User: The target is a DUF1018 domain-containing protein from Helicobacter, possibly just one domain of it.
Target sequence: MQKLTPIQELERKRLIAGIHIKKEELGMAEIQYRDLLWARYKVESSKELNLKDLRDFANYLGFFPKKAIQKPNEVGGATDAQIQTILKAYKVVAEDKSELGLRKFIKRIVGRLPLYLESLSLIEAQKVIIGLKKWQENKKD
Starting nanobody: QVQLVESGGGLVQPGRSLRLSCAASGYKLSYYTTAWYRQAPGKQRELVASIDPFGNINYADSVKGRFTISRDNGKNTVYLQMNSLKPEDTAVYYCNVPSFDYWGQGTQVTVSS

The predicted pose of the binder on its target:
């Protein structure tokens, strides 16, 4: 079983739940469901599927996450200017110029990573900005 | 409310063009990676194109040179311009934001003679 990131593990759990919801909505007998899994993926349970196949199976059954997604929390305060500064500074200073690299850096500085960058507090965003400035200053040496 | 809405699909003849849109509300698209995927009947869902917050763009080899991903931050929308369409491009196209586990309903693109 491959090791998944926390975000990927959340996706996996949601896909499995969505598949079972669609199975019930479609009125599939347990035998039909297992035969489908075996025919398509050579497994007996959706829990045996890797993330790629879970996405495929959810799609095949018609489960699409189209719901209105509420922000996890209305507590925030980080301004667009702060977030744009973080993005620009990270692009300049980092060797790993990826969204995953940025999210790892933010988590290291503030001790958490909300799902949305907009949900960082003003103070948290400022800490990240300061961390990036210090990183940039250290590279000059 | 956070929402992600795909549009722009349709039925077209080979060699024609379509422009798909992925409009977001409730969050800033420019902060996150947005990707277009497609799935043809009986096939695995495949990545078509992606654009990240830093402007890095990736394309599947099968569409490179024909498709262009772009982002309009003012409209909070990501586009997929699909030129020189082929029957092989027939699929349901989905936009996705990997960080949020968001998949749209998809928009059907059918390319047939």
Every structure and every binding effect discussed here is a computational prediction, not a measurement. The first mutant combines K28S, Y32L and T33K, all in CDR1. What do the old residues touch?

Advisor: Counting straight along each chain, K28 makes a backbone H-bond to the target's E118. Y32 lies against Y116, L117 and E118, with side-chain H-bonds to E118 and the backbone of L117. T33 H-bonds to E99 through both its backbone and its side chain. The triple mutant is predicted to be strongly deleterious, so the starting design remains the current lead. No reliable placement emerges for the new side chains. One likely factor is that leucine cannot replace tyrosine's H-bonds, but the three mutations are not separated.

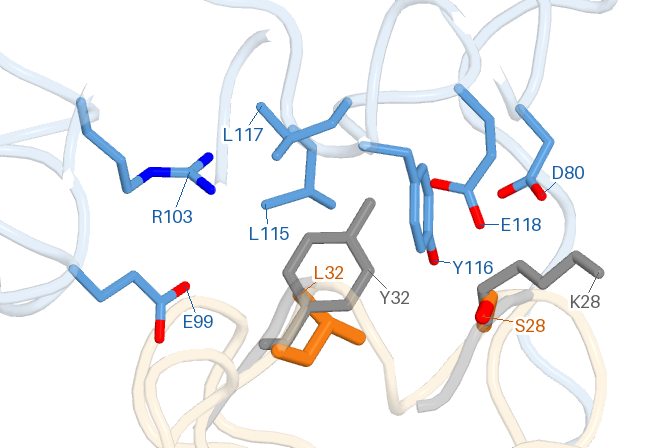
Y32L and K28S laid onto the starting pose, with old side chains gray, new ones orange and target residues, including Y116, L117 and E118, blue. Here and below, any dashes link polar atoms that lie close in one sampled model; only those that persist from model to model count as bonds in the text.

User: Next, CDR3: P98V, F100I and Y102L together. What do those positions do beforehand?

Advisor: F100 is the main contact, resting on the target's L115 and Y116. P98 and Y102 only graze I7 and P65. Together, the mutations are predicted to be beneficial, and this mutant becomes the current lead. I100 keeps Y116 but not L115, while V98 and L102 have no steady contact. The binder shifts, bringing its Y27 onto Y116 and its S99 onto R103. Those gains may help, though the contacts don't show which mutation matters.

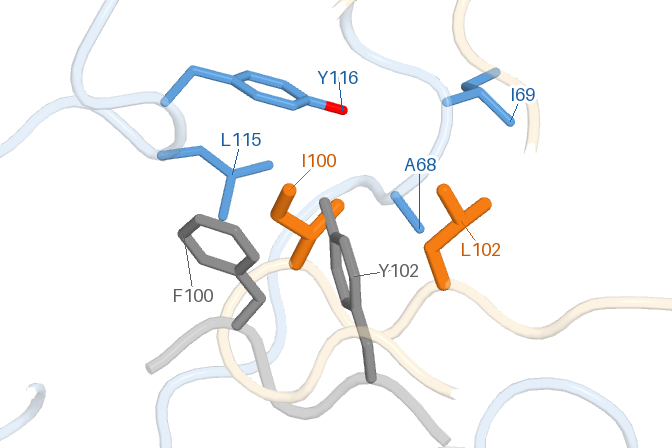
F100I and Y102L, drawn with the target's A68, I69, L115 and Y116.

User: On that lead, what about Y31R in CDR1 with S99D in CDR3?

Advisor: Y31 H-bonds to the target's D80 and lies against I83, L117 and E118. S99 H-bonds to E99 and touches R103. This pair is predicted to be strongly deleterious, and the lead stays put. Neither new side chain is placed reliably. S99D would set a negative charge near the target's negative E99, a plausible source of repulsion, but the pair alone cannot assign blame.

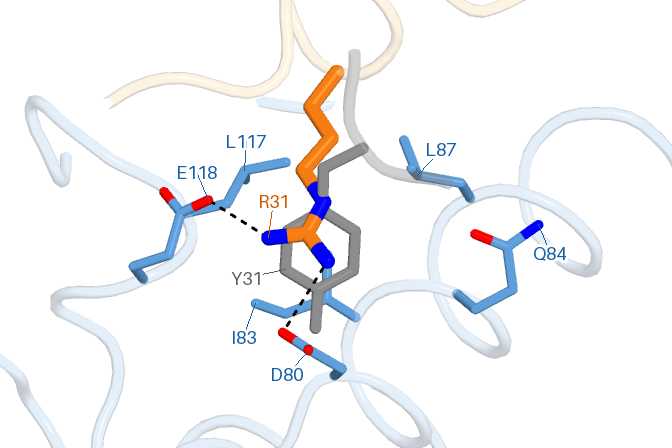
Y31R, drawn with the target's D80, I83, Q84, L87, L117 and E118.

User: And Y27L in CDR1, P53R in CDR2 and V98K in CDR3?

Advisor: In the current lead, Y27 touches the target's Y116, P53 sits against L87 and E99, and V98 has no steady contact. The prediction for the trio is strongly deleterious; it is not carried forward. The model gives no trustworthy position for any of the three. Arginine is a poor match for greasy L87, which may contribute, but two other mutations came with it.

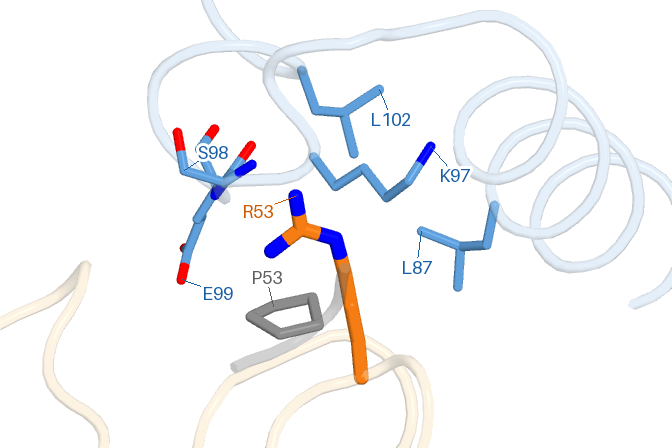
P53R, drawn with the target's L87, K97, S98, E99 and L102.

User: Take a single mutation, then: Y32P. Y32 still has the contacts you described at the start?

Advisor: Yes: Y116, L117 and E118, including both side-chain H-bonds. On its own, Y32P is predicted to be strongly deleterious, so Y32 stays. P32 merely grazes the target's E99. The pose moves, and contacts from the binder's V2 to Y116, K28 to E118 and P53 to E99 disappear. Proline has neither the aromatic ring nor the hydroxyl of tyrosine, which probably explains much of the loss.

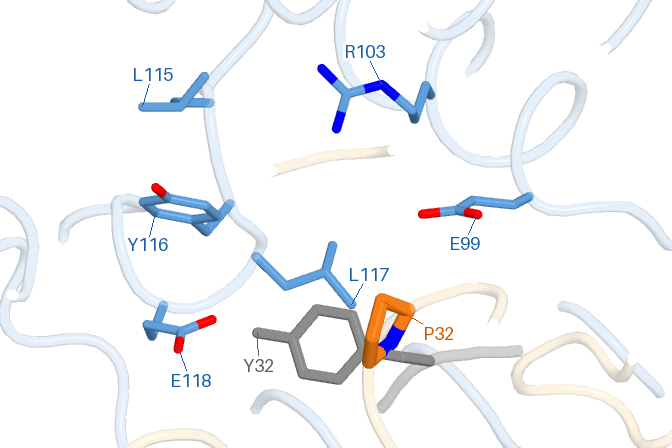
Y32P, drawn with the target's E99, R103, L115, Y116, L117 and E118.

User: How about Y31F, F54H and N96K, one in each CDR?

Advisor: Y31 has its H-bond to the target's D80 and its contacts with I83, L117 and E118. F54, in CDR2, nestles among L87, Y90, K91, K97, S98 and L102, with a backbone H-bond to K91. N96, in CDR3, has no steady contact. Combined, these changes are predicted to be strongly deleterious, and the lead is unchanged. The new side chains have no dependable placement. Y31F removes the hydroxyl that reaches D80, and F54H swaps a greasy ring for a more polar one; either could hurt.

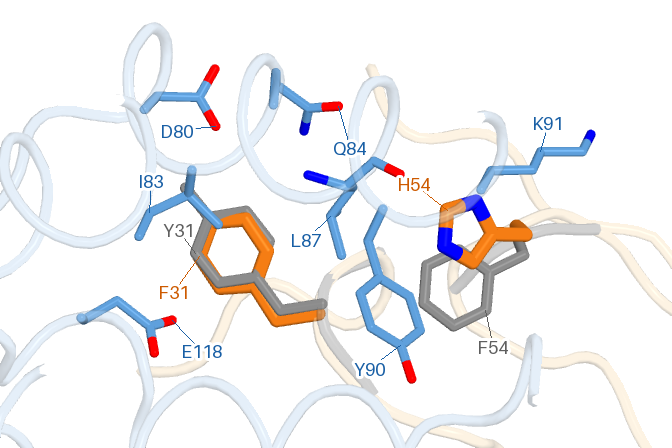
Y31F and F54H laid onto the earlier pose, drawn with target residues including D80, I83, L87, Y90 and K91.

User: Now Y31R by itself, without S99D. Two acids, D80 and E118, are nearby. Does arginine suit them?

Advisor: It finds them, yet the mutation is still predicted to be deleterious, though less severely than the pair with S99D. That comparison suggests S99D adds harm of its own. R31 forms salt bridges with the target's D80 and E118 and touches I83 and L87. Meanwhile the pose shifts, K28 loses its contacts with D80 and E118, and P53 loses L87. The new charge pairs apparently don't repay those losses. Y31 stays in the lead.

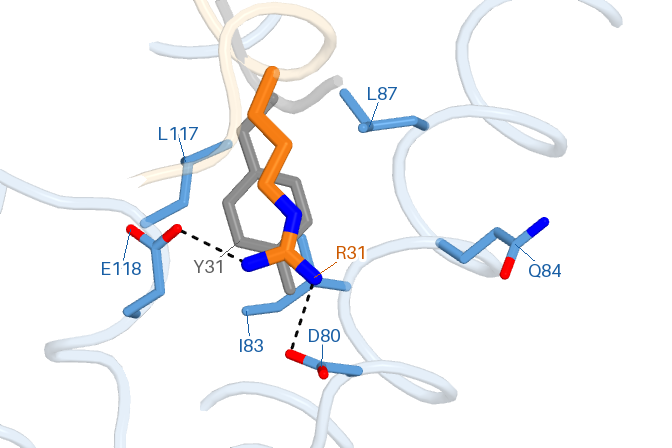
Y31R as a single mutation, drawn with the target's D80, I83, Q84, L87, L117 and E118.

User: Moving to CDR2, what do P53L and N56T change?

Advisor: P53 rests on the target's L87 and E99, while the side chain of N56 H-bonds to the backbone of K97. The double mutant is predicted to be beneficial and becomes the current lead. L53 keeps the same two neighbours, but T56 has no steady contact, and Y32 loses L117 packing as the pose shifts. Leucine's greasier side chain may suit L87 better. Otherwise the listed contacts don't account for the gain, and the two mutations aren't separated.

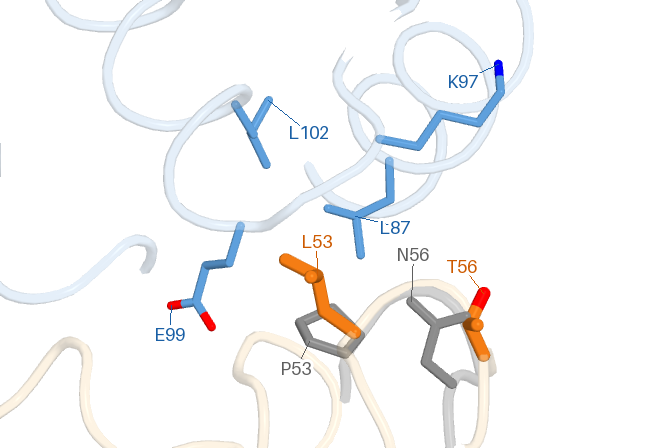
P53L and N56T, drawn with the target's L87, K97, E99 and L102.

User: With L53 in place, consider L53I plus D101R in CDR3.

Advisor: L53 covers the target's L87 and E99; D101 just grazes K66 and I69. The pair is predicted to be strongly deleterious, so L53 and D101 remain. I53 keeps E99 but loses L87, and R101 finds no steady partner. F54 also loses its backbone H-bond to K91 and its contact with L102. Reversing the charge near K66 could cause repulsion, though L53I may share the blame.

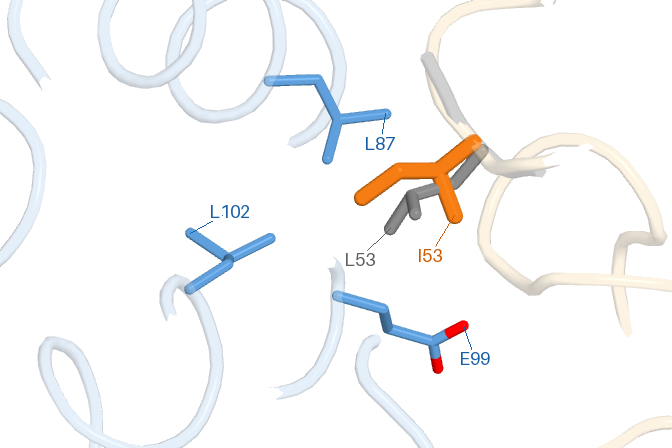
L53I, with the old binder laid onto the new pose, drawn with the target's L87, E99 and L102.

User: What about Y31H, F54Y and I100Y, all aromatic replacements?

Advisor: Y31 still holds D80, F54 still fills its cluster around the target's L87, Y90 and K91, and I100 now touches both L115 and Y116. As a set, the changes are predicted to be strongly deleterious, leaving the lead as it was. No reliable arrangement of the new side chains appears. Tyrosine is bulkier than isoleucine and may fit badly at position 100, but this set cannot show which change is at fault.

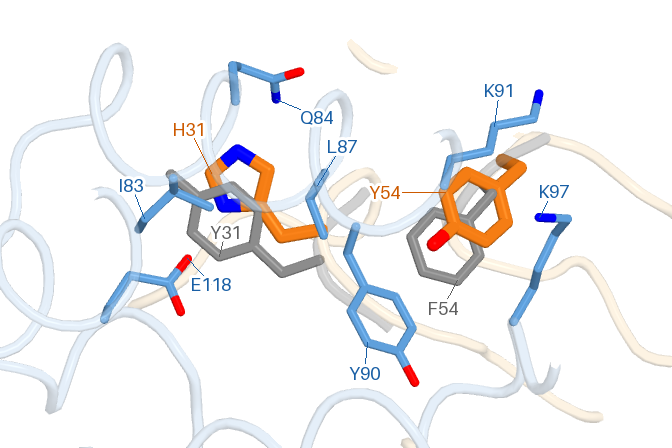
F54Y and Y31H, drawn with the target's I83, Q84, L87, Y90, K91, K97 and E118.

User: And K28G, Y31F and L53M?

Advisor: K28 now forms a salt bridge with the target's D80 as well as its backbone H-bond to E118. Y31 also H-bonds to D80, and L53 sits on L87 and E99. This mutant, too, is predicted to be strongly deleterious and is set aside. Its new residues can't be placed with any assurance. K28G removes a positive charge and Y31F a hydroxyl, both directed at D80, so weaker contact there is a reasonable suspicion.

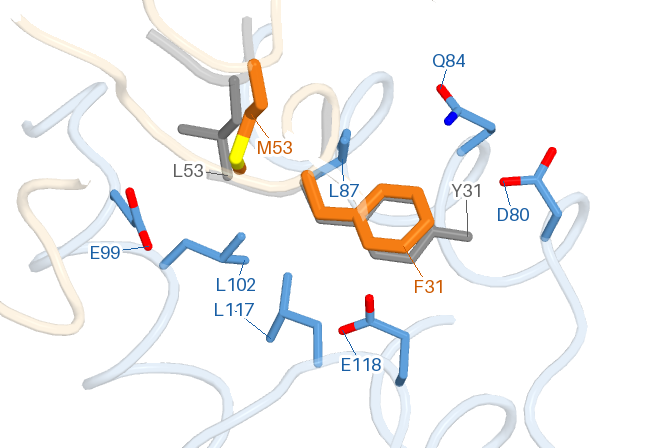
Y31F and L53M laid onto the earlier pose, drawn with target residues including D80, L87, E99, L117 and E118.

User: Staying in CDR1: G26A, Y27M and Y31S?

Advisor: G26 has no steady contact and Y27 only brushes the target's Y116 and E118, so Y31 is the chief contact, through D80, I83, L117 and E118. Again the prediction is strongly deleterious, and the lead holds. The new side chains have no settled position. Serine is far smaller than tyrosine and has no ring to cover I83 and L117, a likely but unisolated cause.

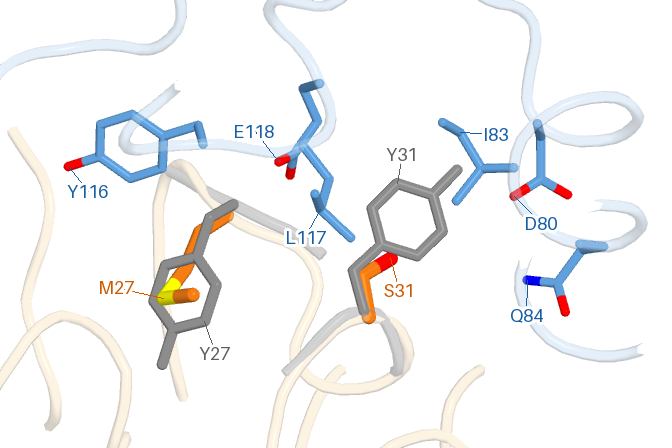
Y31S and Y27M laid onto the earlier pose, drawn with the target's D80, I83, Q84, Y116, L117 and E118.

User: Then G26Y, F54W and S99K, one per CDR?

Advisor: G26 is still free of the target, F54 occupies its cluster, and S99 H-bonds to E99. The combination is predicted to be strongly deleterious; none of it is kept. Y26 reaches the target's P72. W54 retains most of the old neighbours and adds a side-chain H-bond to the backbone of L87. K99 touches E99 and R103, while V2 loses Y116. Lysine beside positive R103 may be unfavourable, but the contacts don't settle the cause.

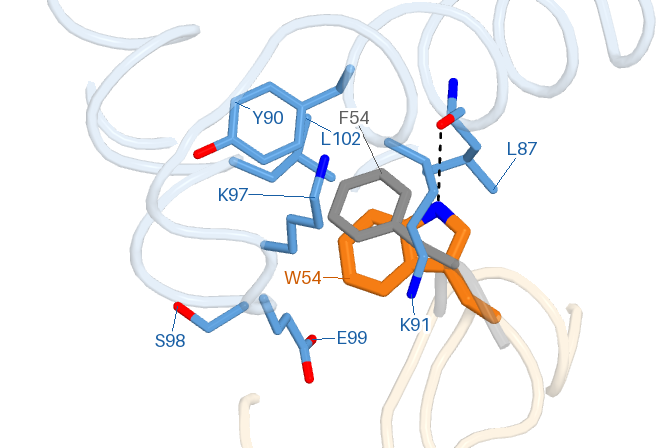
F54W, drawn with the target's L87, Y90, K91, K97, S98, E99 and L102.

User: Try F54Y alone. F54 touches L87, Y90, K91, K97, S98 and L102, plus the backbone H-bond to K91?

Advisor: Correct, and the single mutation is predicted to be beneficial, giving a new current lead. Y54 keeps the target's L87, K91 and K97, and its side chain H-bonds to the backbone of K97. Elsewhere, R45 gains side-chain H-bonds to the backbones of Y60 and F63, and S99 settles against E99, while K28 loses its salt bridge with D80. The added hydroxyl probably helps at this partly polar site. It also suggests that the harm in the Y31H, F54Y and I100Y set came from the other two changes, or from the combination.

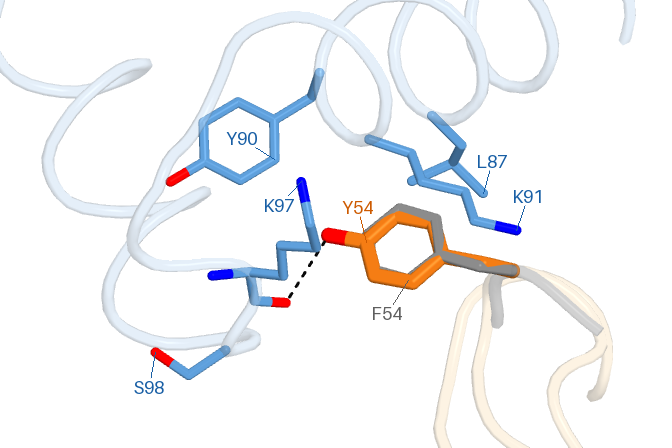
F54Y, with the old binder laid onto the new pose, drawn with the target's L87, Y90, K91, K97 and S98.

User: On this lead, what do Y32T and S99D do?

Advisor: Y32 lies against the target's Y116 and E118, with side-chain H-bonds to E118 and the backbone of L117. S99 touches and H-bonds to E99. The pair is predicted to be strongly deleterious, so the F54Y mutant remains the lead. Neither replacement is placed reliably. Threonine loses the aromatic ring, and aspartate brings a negative charge towards E99; both plausibly hurt.

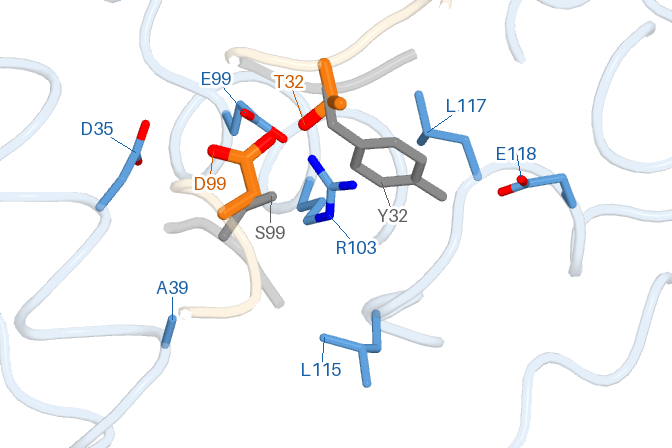
Y32T and S99D laid onto the earlier pose, drawn with target residues including E99, R103, L115, L117 and E118.

User: Which design is best overall, and how does it differ from the start?

Advisor: The F54Y mutant is the overall best, and its predicted binding is far better than the starting design's. It carries P53L, F54Y, N56T, P98V, F100I and Y102L.
Final sequence: QVQLVESGGGLVQPGRSLRLSCAASGYKLSYYTTAWYRQAPGKQRELVASIDLYGTINYADSVKGRFTISRDNGKNTVYLQMNSLKPEDTAVYYCNVVSIDLWGQGTQVTVSS

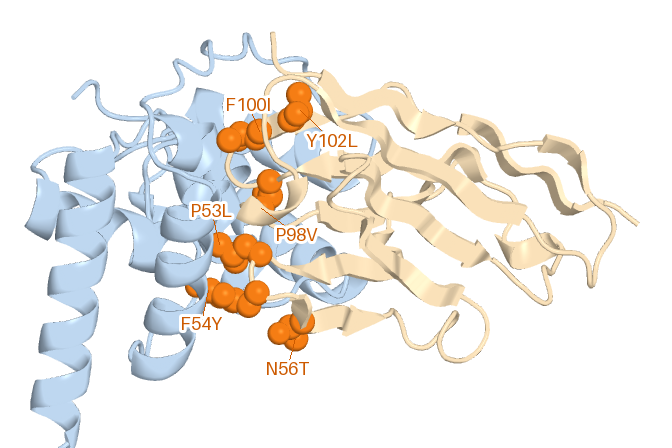
The whole final complex, with the target pale blue, the binder pale orange and the side chains that differ from the start as orange spheres.

User: So what does this target want from a binder?

Advisor: The predictions favor tyrosines at 31 and 32 in CDR1. Y31 combines an H-bond to the target's D80 with cover for I83 and L117; arginine alone is worse there despite its salt bridges, and F, H and S appear only in failing combinations. Y32 serves Y116, L117 and E118. Proline alone is strongly unfavourable, while L and T also fail, but in company. Keeping K28 and T33 looks prudent, since their replacements were never tested alone.

In CDR2, position 53 favors leucine against L87, and position 54 favors a tyrosine that can both cover L87 and H-bond near K97. Only the tyrosine swap is isolated; histidine and tryptophan at 54 fail alongside other changes.

In CDR3, a small, neutral, polar S99 suits E99. Avoid aspartate there, and treat lysine with caution. I100 gives a compact greasy contact with L115 and Y116. D101 is worth keeping acidic, as it forms a salt bridge with the target's R40 in the final model. Framework residues help too: R45 H-bonds to the backbones of Y60 and F63, and L47 meets L26 and G27.

Overall, the predictions favor aromatic side chains with hydroxyls around D80, L117 and K97, greasy ones against L87 and Y116, and no added negative charge near E99.